Q: The target is a DUF1905 domain-containing protein from the Sinorhizobium/Ensifer group: MAEFEFDAELWLYPGKGGWHFITLPADIAGQIRFLTEPKTRGWRSETVIARTGWTEWTTSIFPDKASGSFLLPVKAEVRRQEKLVAGQVVRIILMLNRA

The starting nanobody is: QVQLVESGGGLVQPGGSLRLSCVASGFPFDDNVLYQIGWFRQAPGKEREGLSRIFFFPDDITSYSDSVKGRFTISRDNAKNTVYLQMNSLKPEDTAVYYCARGALDAVYPEDYDYWGQGTQVTVSS

This is the structural model for those sequences.
């Protein structure tokens, strides 16, 4: 099990559906790639437990070619509970639990 | 109305292969909506388990459970509104009813998925 803590900006995906994401910092993304890609296989999503403030949720992170990092979706329920809006810097605790 | 229909199940010997199809209707395969389609299975007396997921980003992103990683491959054909599960190196423990389901991008557990097919039986036996 690996745990990461970082600050990152919440942003609105320009497509449909109103999805909001956090882009993981590059050093965190590098650590995740090392832990989750044991061989030469291509990129895959990973199920994580995320927390901000008092709200914890299970979701997936997605490799993103544009940033070279991973995207973390922050669903509407979490944003409502923690009163988050795009443009805010948010403190995230992220747990990989796939050993 | 949204519908998912599985097909391609059947009886196969251990070590064999099957390809399942999940034909979707009532919604477009549209990369800009960011949803997922997943394959699940349920054996008698067991809980429904997730096997593989494909996320509708411009570049397909896929995920696999440890029990099927390396043996199963998920893919899609947008022209046919179909998601596939290629199952290789089948084992008796793969015997189950297989379902496809659609969920929002952040769905994780079976109860998070909005739409389900009716299932197709896969039996792996000598």
């Amino acid at each position: 099990m690996a745990e990461f803590e970082f600050d990152a900006e919440l942003w609105l995906y320009p497509g449909k559906g109103g999805w909001h994401f956090i882009t993981l910092p590059a050093d965190i993304a590098g650590q995740i790639r090392f832990l989750t890609e044991p061989k030469t296989r291509g990129w895959r999503s990973e199920t994580v437990i995320a927390r901000t403030g008092w709200t914890e949720w299970t979701t997936s992170i997605f490799p993103d070619k544009a940033s070279g990092s991973f995207l973390l979706p922050v669903k509407a329920e979490v944003r409502r509970q923690e009163k988050l809006v795009a443009g805010q810097v948010v403190r995230i605790i992220l747990m990989l639990n796939r050993a | 109305q949204v519908q998912l229909v599985e097909s391609g199940g059947g009886l196969v010997q251990p070590g064999g292969s099957l390809r399942l199809s999940c034909v979707a209707s009532g919604f477009p395969f549209d990369d800009n909506v960011l949803y997922q389609i997943g394959w699940f299975r349920q054996a008698p007396g067991k809980e429904r388990e997730g096997l593989s997921r494909i996320f509708f980003f411009p570049d397909d992103i896929t995920s696999y459970s440890d029990s099927v990683k390396g043996r199963f491959t998920i893919s899609r054909d947008n022209a046919k509104n179909t998601v596939y599960l290629q199952m290789n190196s089948l084992k008796p423990e793969d015997t189950a009813v297989y379902y496809c389901a659609r969920g929002a991008l952040d769905a994780v557990y079976p109860e998070d998925y909005d739409y389900w097919g009716q299932g197709t039986q896969v039996t792996v036996s000598s």

Where do they meet?

A: Binder Leu34, Phe55, Phe57 and Leu105 cover an aromatic patch formed by target Tyr13, Trp19, Phe21 and Phe62, while binder Val108 and Tyr109 lie against target Thr58. Numbering is sequential along each chain, and residues are the binder's unless marked as the target's. All structures and binding outcomes here are computed, not measured.

Q: Does D59F improve or worsen binding?

A: It is predicted to worsen it. Asp59 in CDR2 forms a salt bridge with target Lys65, which phenylalanine cannot replace. The variant has no reliable placement, so that explanation is an inference. The starting design remains the incumbent.

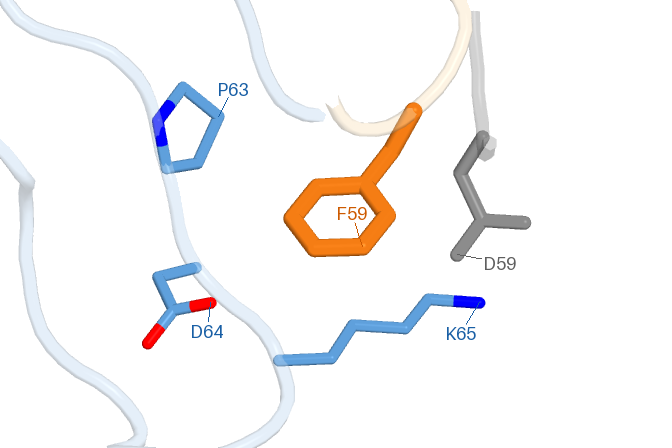
D59F overlaid on the earlier pose near target Lys65, with the old side chain gray, the new one orange and target residues blue. Dashes in these pictures mark polar contacts in a single prediction; the discussion ignores those that don't recur across predictions.

Q: What is your verdict on V33W+F55M+D59W+V108N?

A: A predicted hindrance. The original residues touch target Lys16, Phe62, Lys65 and a threonine cluster, respectively. The variant's position is uncertain, and no single change can be blamed.

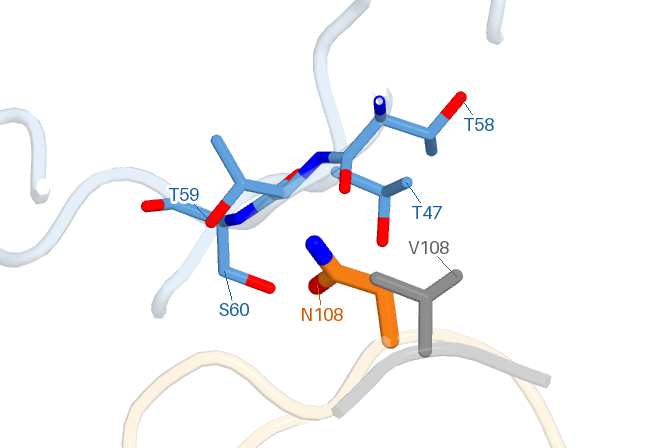
V108N overlaid on the earlier pose beside target Thr47, Thr58 and Thr59.

Q: Does P58R+D59F+A104E+E111G make the binder stickier?

A: Yes, it is modelled as stickier and becomes the incumbent. Pro58 only grazes target Tyr13, whereas Arg58 forms a salt bridge with target Asp64. That may outweigh the lost bridges to target Lys65 and Lys16, though the changes are not separated. Phe59 and Gly111 make no lasting contact, and Glu104 touches target Trp19 less than alanine does.

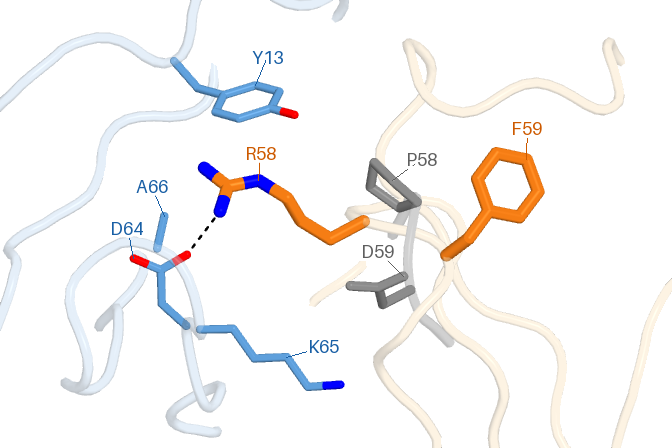
D59F and P58R with target Tyr13, Asp64 and Lys65.

Q: Is binding better or worse with F55Y+F57L?

A: Far worse, by prediction. Both phenylalanines rest on target Phe62, and Phe57 also reaches target Tyr13, Phe21 and Leu71. Adding a hydroxyl and removing a ring may spoil this aromatic fit, but no dependable pose emerges.

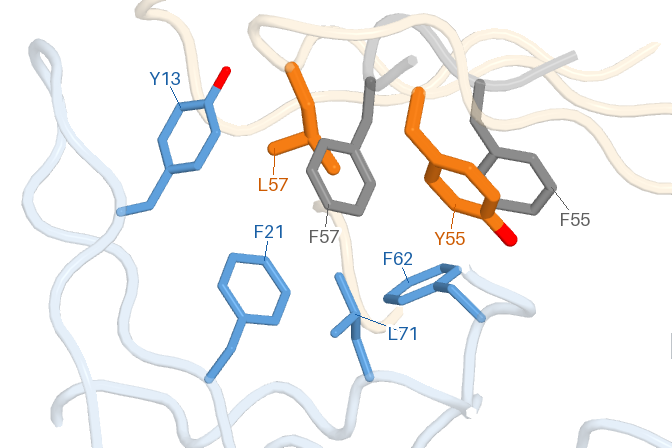
F55Y and F57L among target Tyr13, Phe21, Phe62 and Leu71.

Q: Is Y109F+D112E a help or a hindrance?

A: A predicted help, and both CDR3 changes carry forward. Phe109 stays against target Thr58 without the hydroxyl. Asp112 has no stable partner, but Glu112 forms a salt bridge with target Lys75, plausibly through its longer reach.

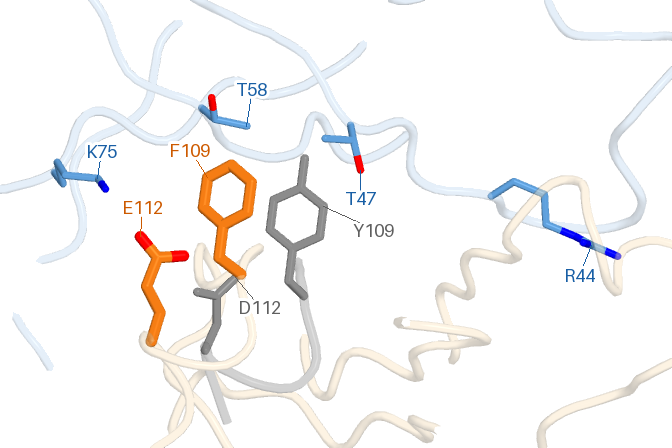
Y109F and D112E with target Thr58 and Lys75.

Q: Is the binder stickier with L34V+R58N+L105W+F109T?

A: No, it is expected to be far less sticky. This round alters both leucines on the aromatic patch, removes the charge facing target Asp64 and takes the ring off target Thr58. Any of these could matter, and the new contacts are uncertain.

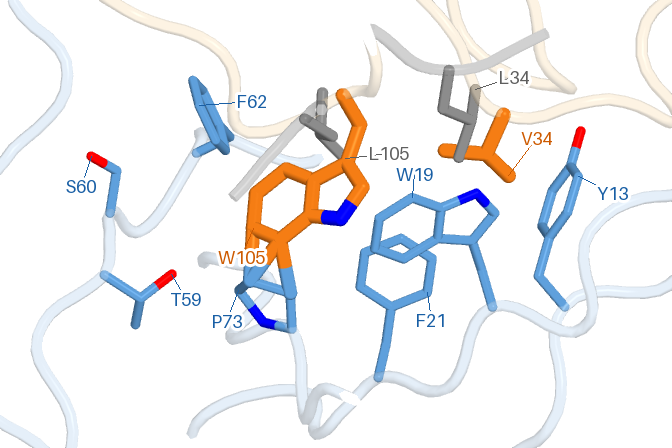
L34V and L105W with target Tyr13, Trp19, Phe21 and Phe62.

Q: Does L34P+R58P improve or worsen things?

A: It greatly worsens predicted binding. Of Leu34's aromatic partners, Pro34 keeps only target Trp19. Pro58 meets target Phe62 instead of pairing with target Asp64. The binder shifts, and Phe57 leaves target Phe62, perhaps because proline constrains the loops.

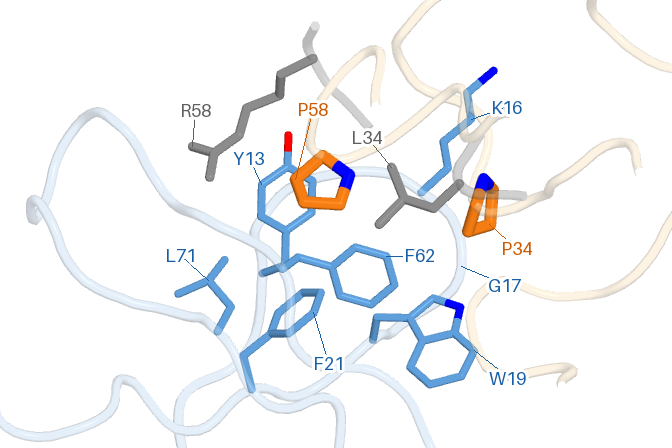
L34P and R58P with target Tyr13, Trp19 and Phe62.

Q: How would you judge R58S+T62N?

A: A large predicted hindrance. Ser58 loses the bridge to target Asp64. Thr62 makes backbone hydrogen bonds with target strand residues Trp43 and Ser45, and these vanish with Asn62, suggesting that this stretch of CDR2 loosens.

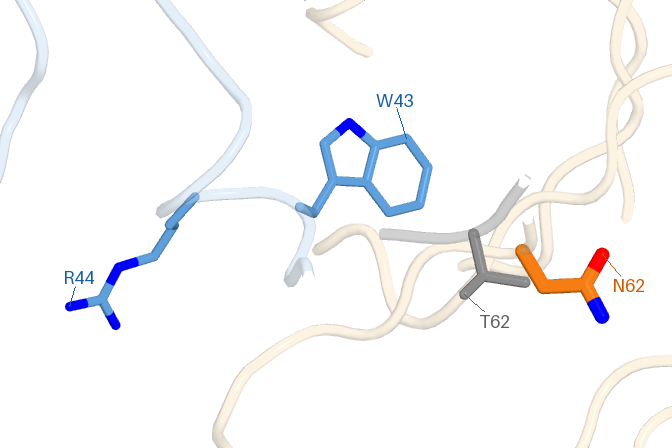
T62N beside target Trp43 and Arg44.

Q: Does D106S make it stickier?

A: No, far less sticky in the model. Asp106 sits against target Trp19 and Pro73, while serine meets target Trp19 and Lys75. The binder moves, and Phe59 and Ile61 lose target Trp43, so aspartate may help set the overall orientation.

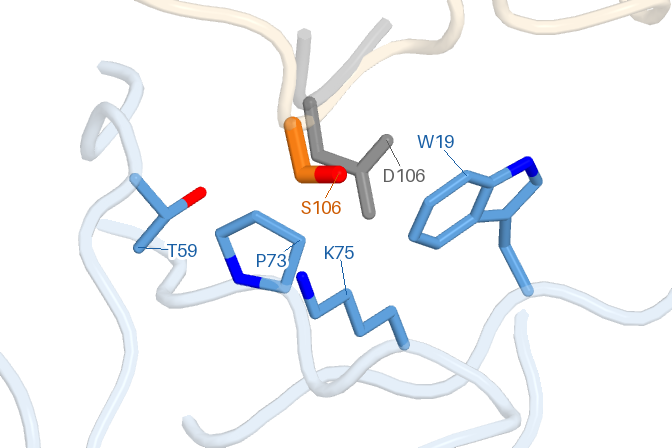
D106S with target Trp19, Pro73 and Lys75.

Q: Which way does N32T+V33E move binding?

A: It improves predicted binding, giving a new incumbent. Both CDR1 positions only brush target Lys16, before and after, and Leu34 loses target Phe21. Glutamate near lysine could be favorable, but the contacts do not explain the gain.

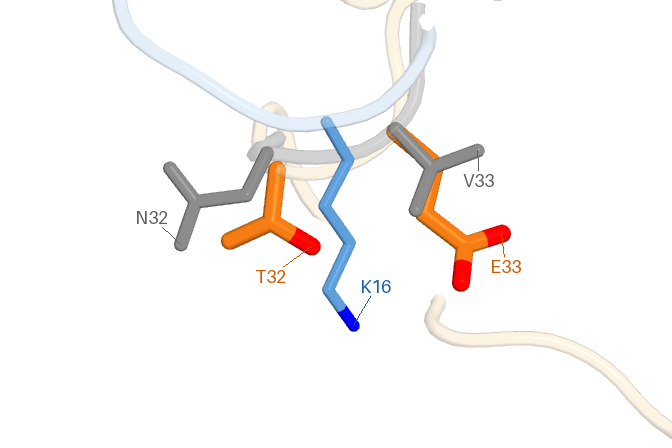
N32T and V33E near target Lys16.

Q: Does L34P+D60P help or hinder?

A: It is predicted to hinder severely. Pro34 keeps target Tyr13 and Trp19, and position 60 still skims target Trp43. Val108 loses target Thr47, which hardly explains so large a drop. Backbone strain from proline is a possibility.

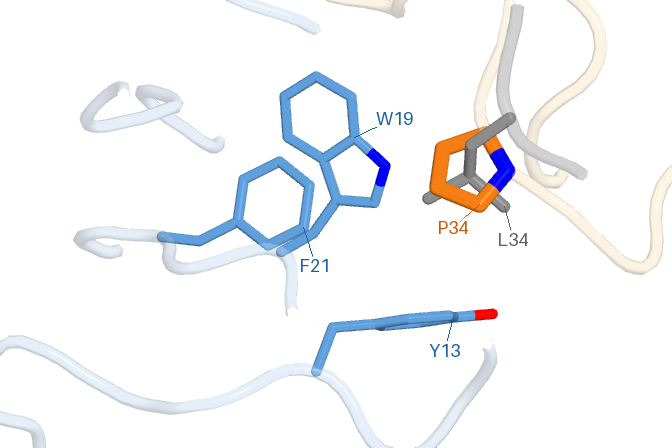
L34P with target Tyr13, Trp19 and Phe21.

Q: Would D60V+D106Y be stickier?

A: No, computed binding is much weaker. Val60 gives up a marginal contact with target Trp43. Tyr106, like serine earlier, trades target Pro73 for Lys75, and CDR2 packing suffers again. This suggests that size alone is not the issue at 106.

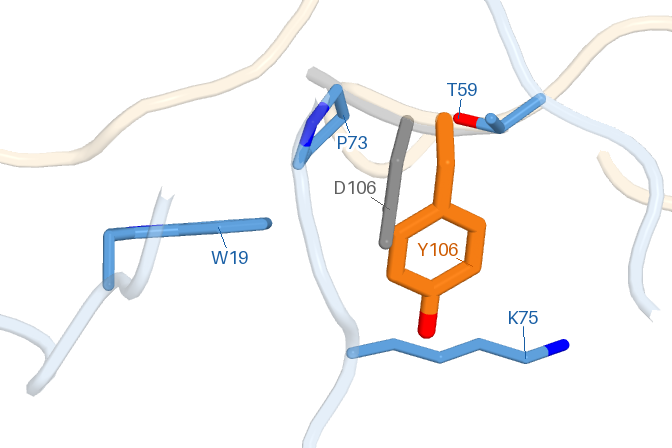
D106Y with target Trp19, Pro73 and Lys75.

Q: Does F57Y+R58L+F59L+D60S strengthen or weaken binding?

A: It sharply weakens predicted binding. Tyr57 keeps target Phe62 and Leu71 but loses target Tyr13 and Phe21. Leu58 cannot form the salt bridge, Leu59 lacks Phe59's contacts with target Trp43 and Lys65, and Ser60 finds no partner. Hydrophobicity alone seems insufficient here.

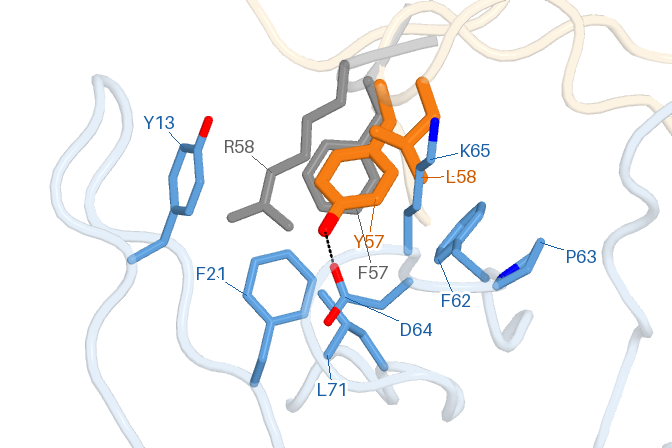
F57Y and R58L with target Tyr13, Phe21, Phe62 and Asp64.

Q: And your verdict on Q36N?

A: A predicted help, so it joins the incumbent. Neither side chain at this CDR1 position holds the target, and Asp106 loses target Pro73. The contacts offer no explanation, and the effect may be indirect.

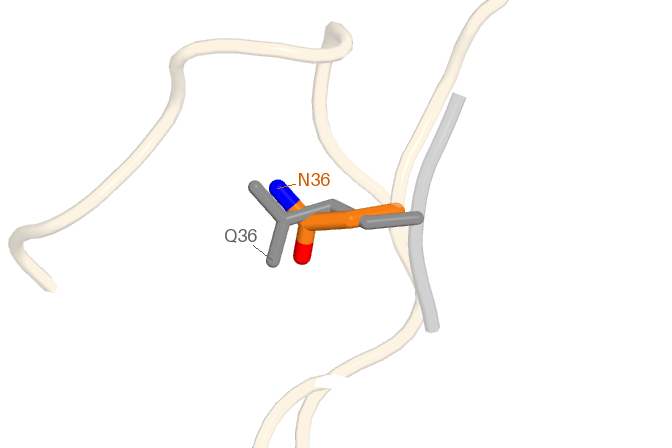
Q36N, with no target residue close enough to draw.

Q: Does T62Q+L105I add stickiness?

A: No, it is modelled as less sticky. Gln62 preserves the backbone bonds but loses threonine's hydrogen bond to target Arg44. Ile105 keeps target Trp19 and Phe62 but misses target Phe21, perhaps because it branches closer to the backbone.

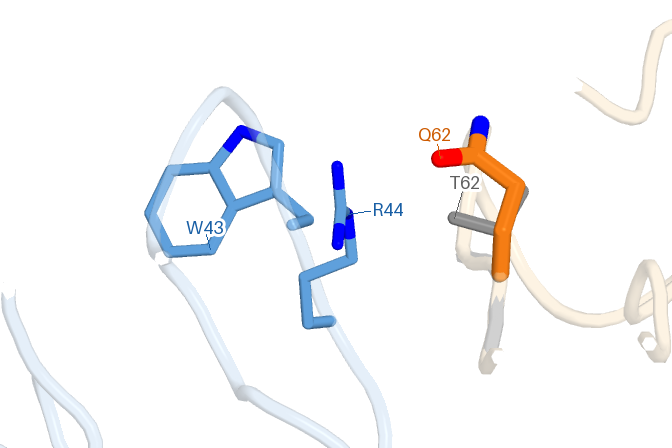
T62Q beside target Trp43 and Arg44.

Q: Does I61V+L105M improve or worsen binding?

A: It is predicted to worsen it greatly. The shorter Val61 keeps target Trp43, Ser45 and Pro63 but no longer reaches target Phe62. Met105 retains leucine's partners. That points toward position 61, although methionine's flexibility could also cost something.

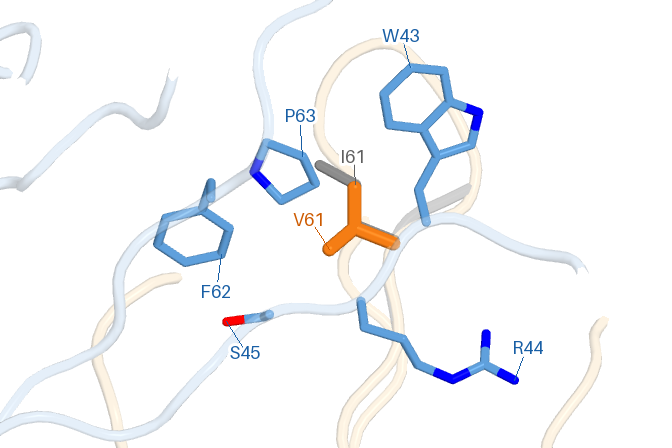
I61V with target Trp43, Ser45, Phe62 and Pro63.

Q: Is R58S+D106G a help, a hindrance or neither?

A: A major hindrance, by prediction. Ser58 loses target Asp64, Gly106 leaves target Trp19, and Phe59 comes away from target Trp43, Pro63 and Lys65. A missing charge pair and a floppier CDR3 could both contribute.

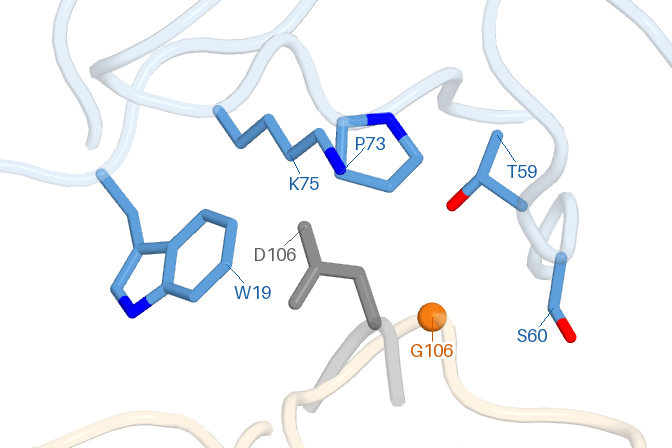
D106G with target Trp19, Thr59 and Ser60.

Q: Which design is best overall?

A: The incumbent carrying N32T+V33E+Q36N+P58R+D59F+A104E+Y109F+E111G+D112E. It is predicted to bind far better than the start, with a confidently modelled interface.

Its sequence is: QVQLVESGGGLVQPGGSLRLSCVASGFPFDDTELYNIGWFRQAPGKEREGLSRIFFFRFDITSYSDSVKGRFTISRDNAKNTVYLQMNSLKPEDTAVYYCARGELDAVFPGEYDYWGQGTQVTVSS

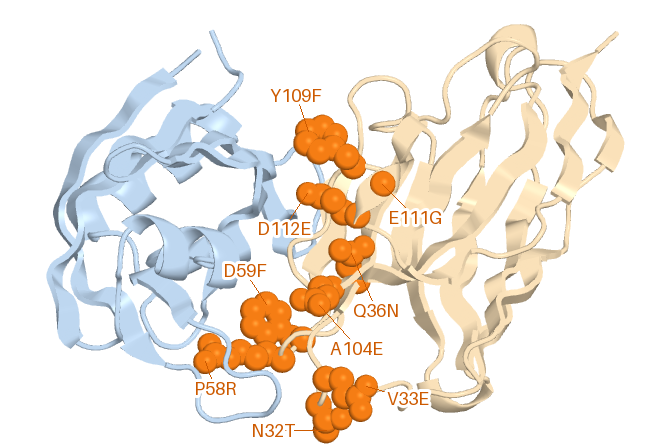
The final complex, with the target pale blue, the binder pale orange and side chains that differ from the start as orange spheres.

Q: What does this target want from a binder?

A: The predictions favor closely fitted nonpolar side chains on its aromatic patch: leucine at 34 and 105, phenylalanine at 55 and 57, and isoleucine at 61. Around that core, they favor Arg58 opposite target Asp64, Thr62 bonded along target residues 43 to 45, and Asp106 against target Trp19. Val108 and Phe109 cover the target's threonines. Phe59 rests on target Trp43 in the final design, though it is unfavorable when introduced alone.

They disfavor replacing Asp106, and combinations that remove Arg58, put proline at 34 or reshape the core, even conservatively. Most of these preferences come from grouped changes, so each residue's share remains an inference.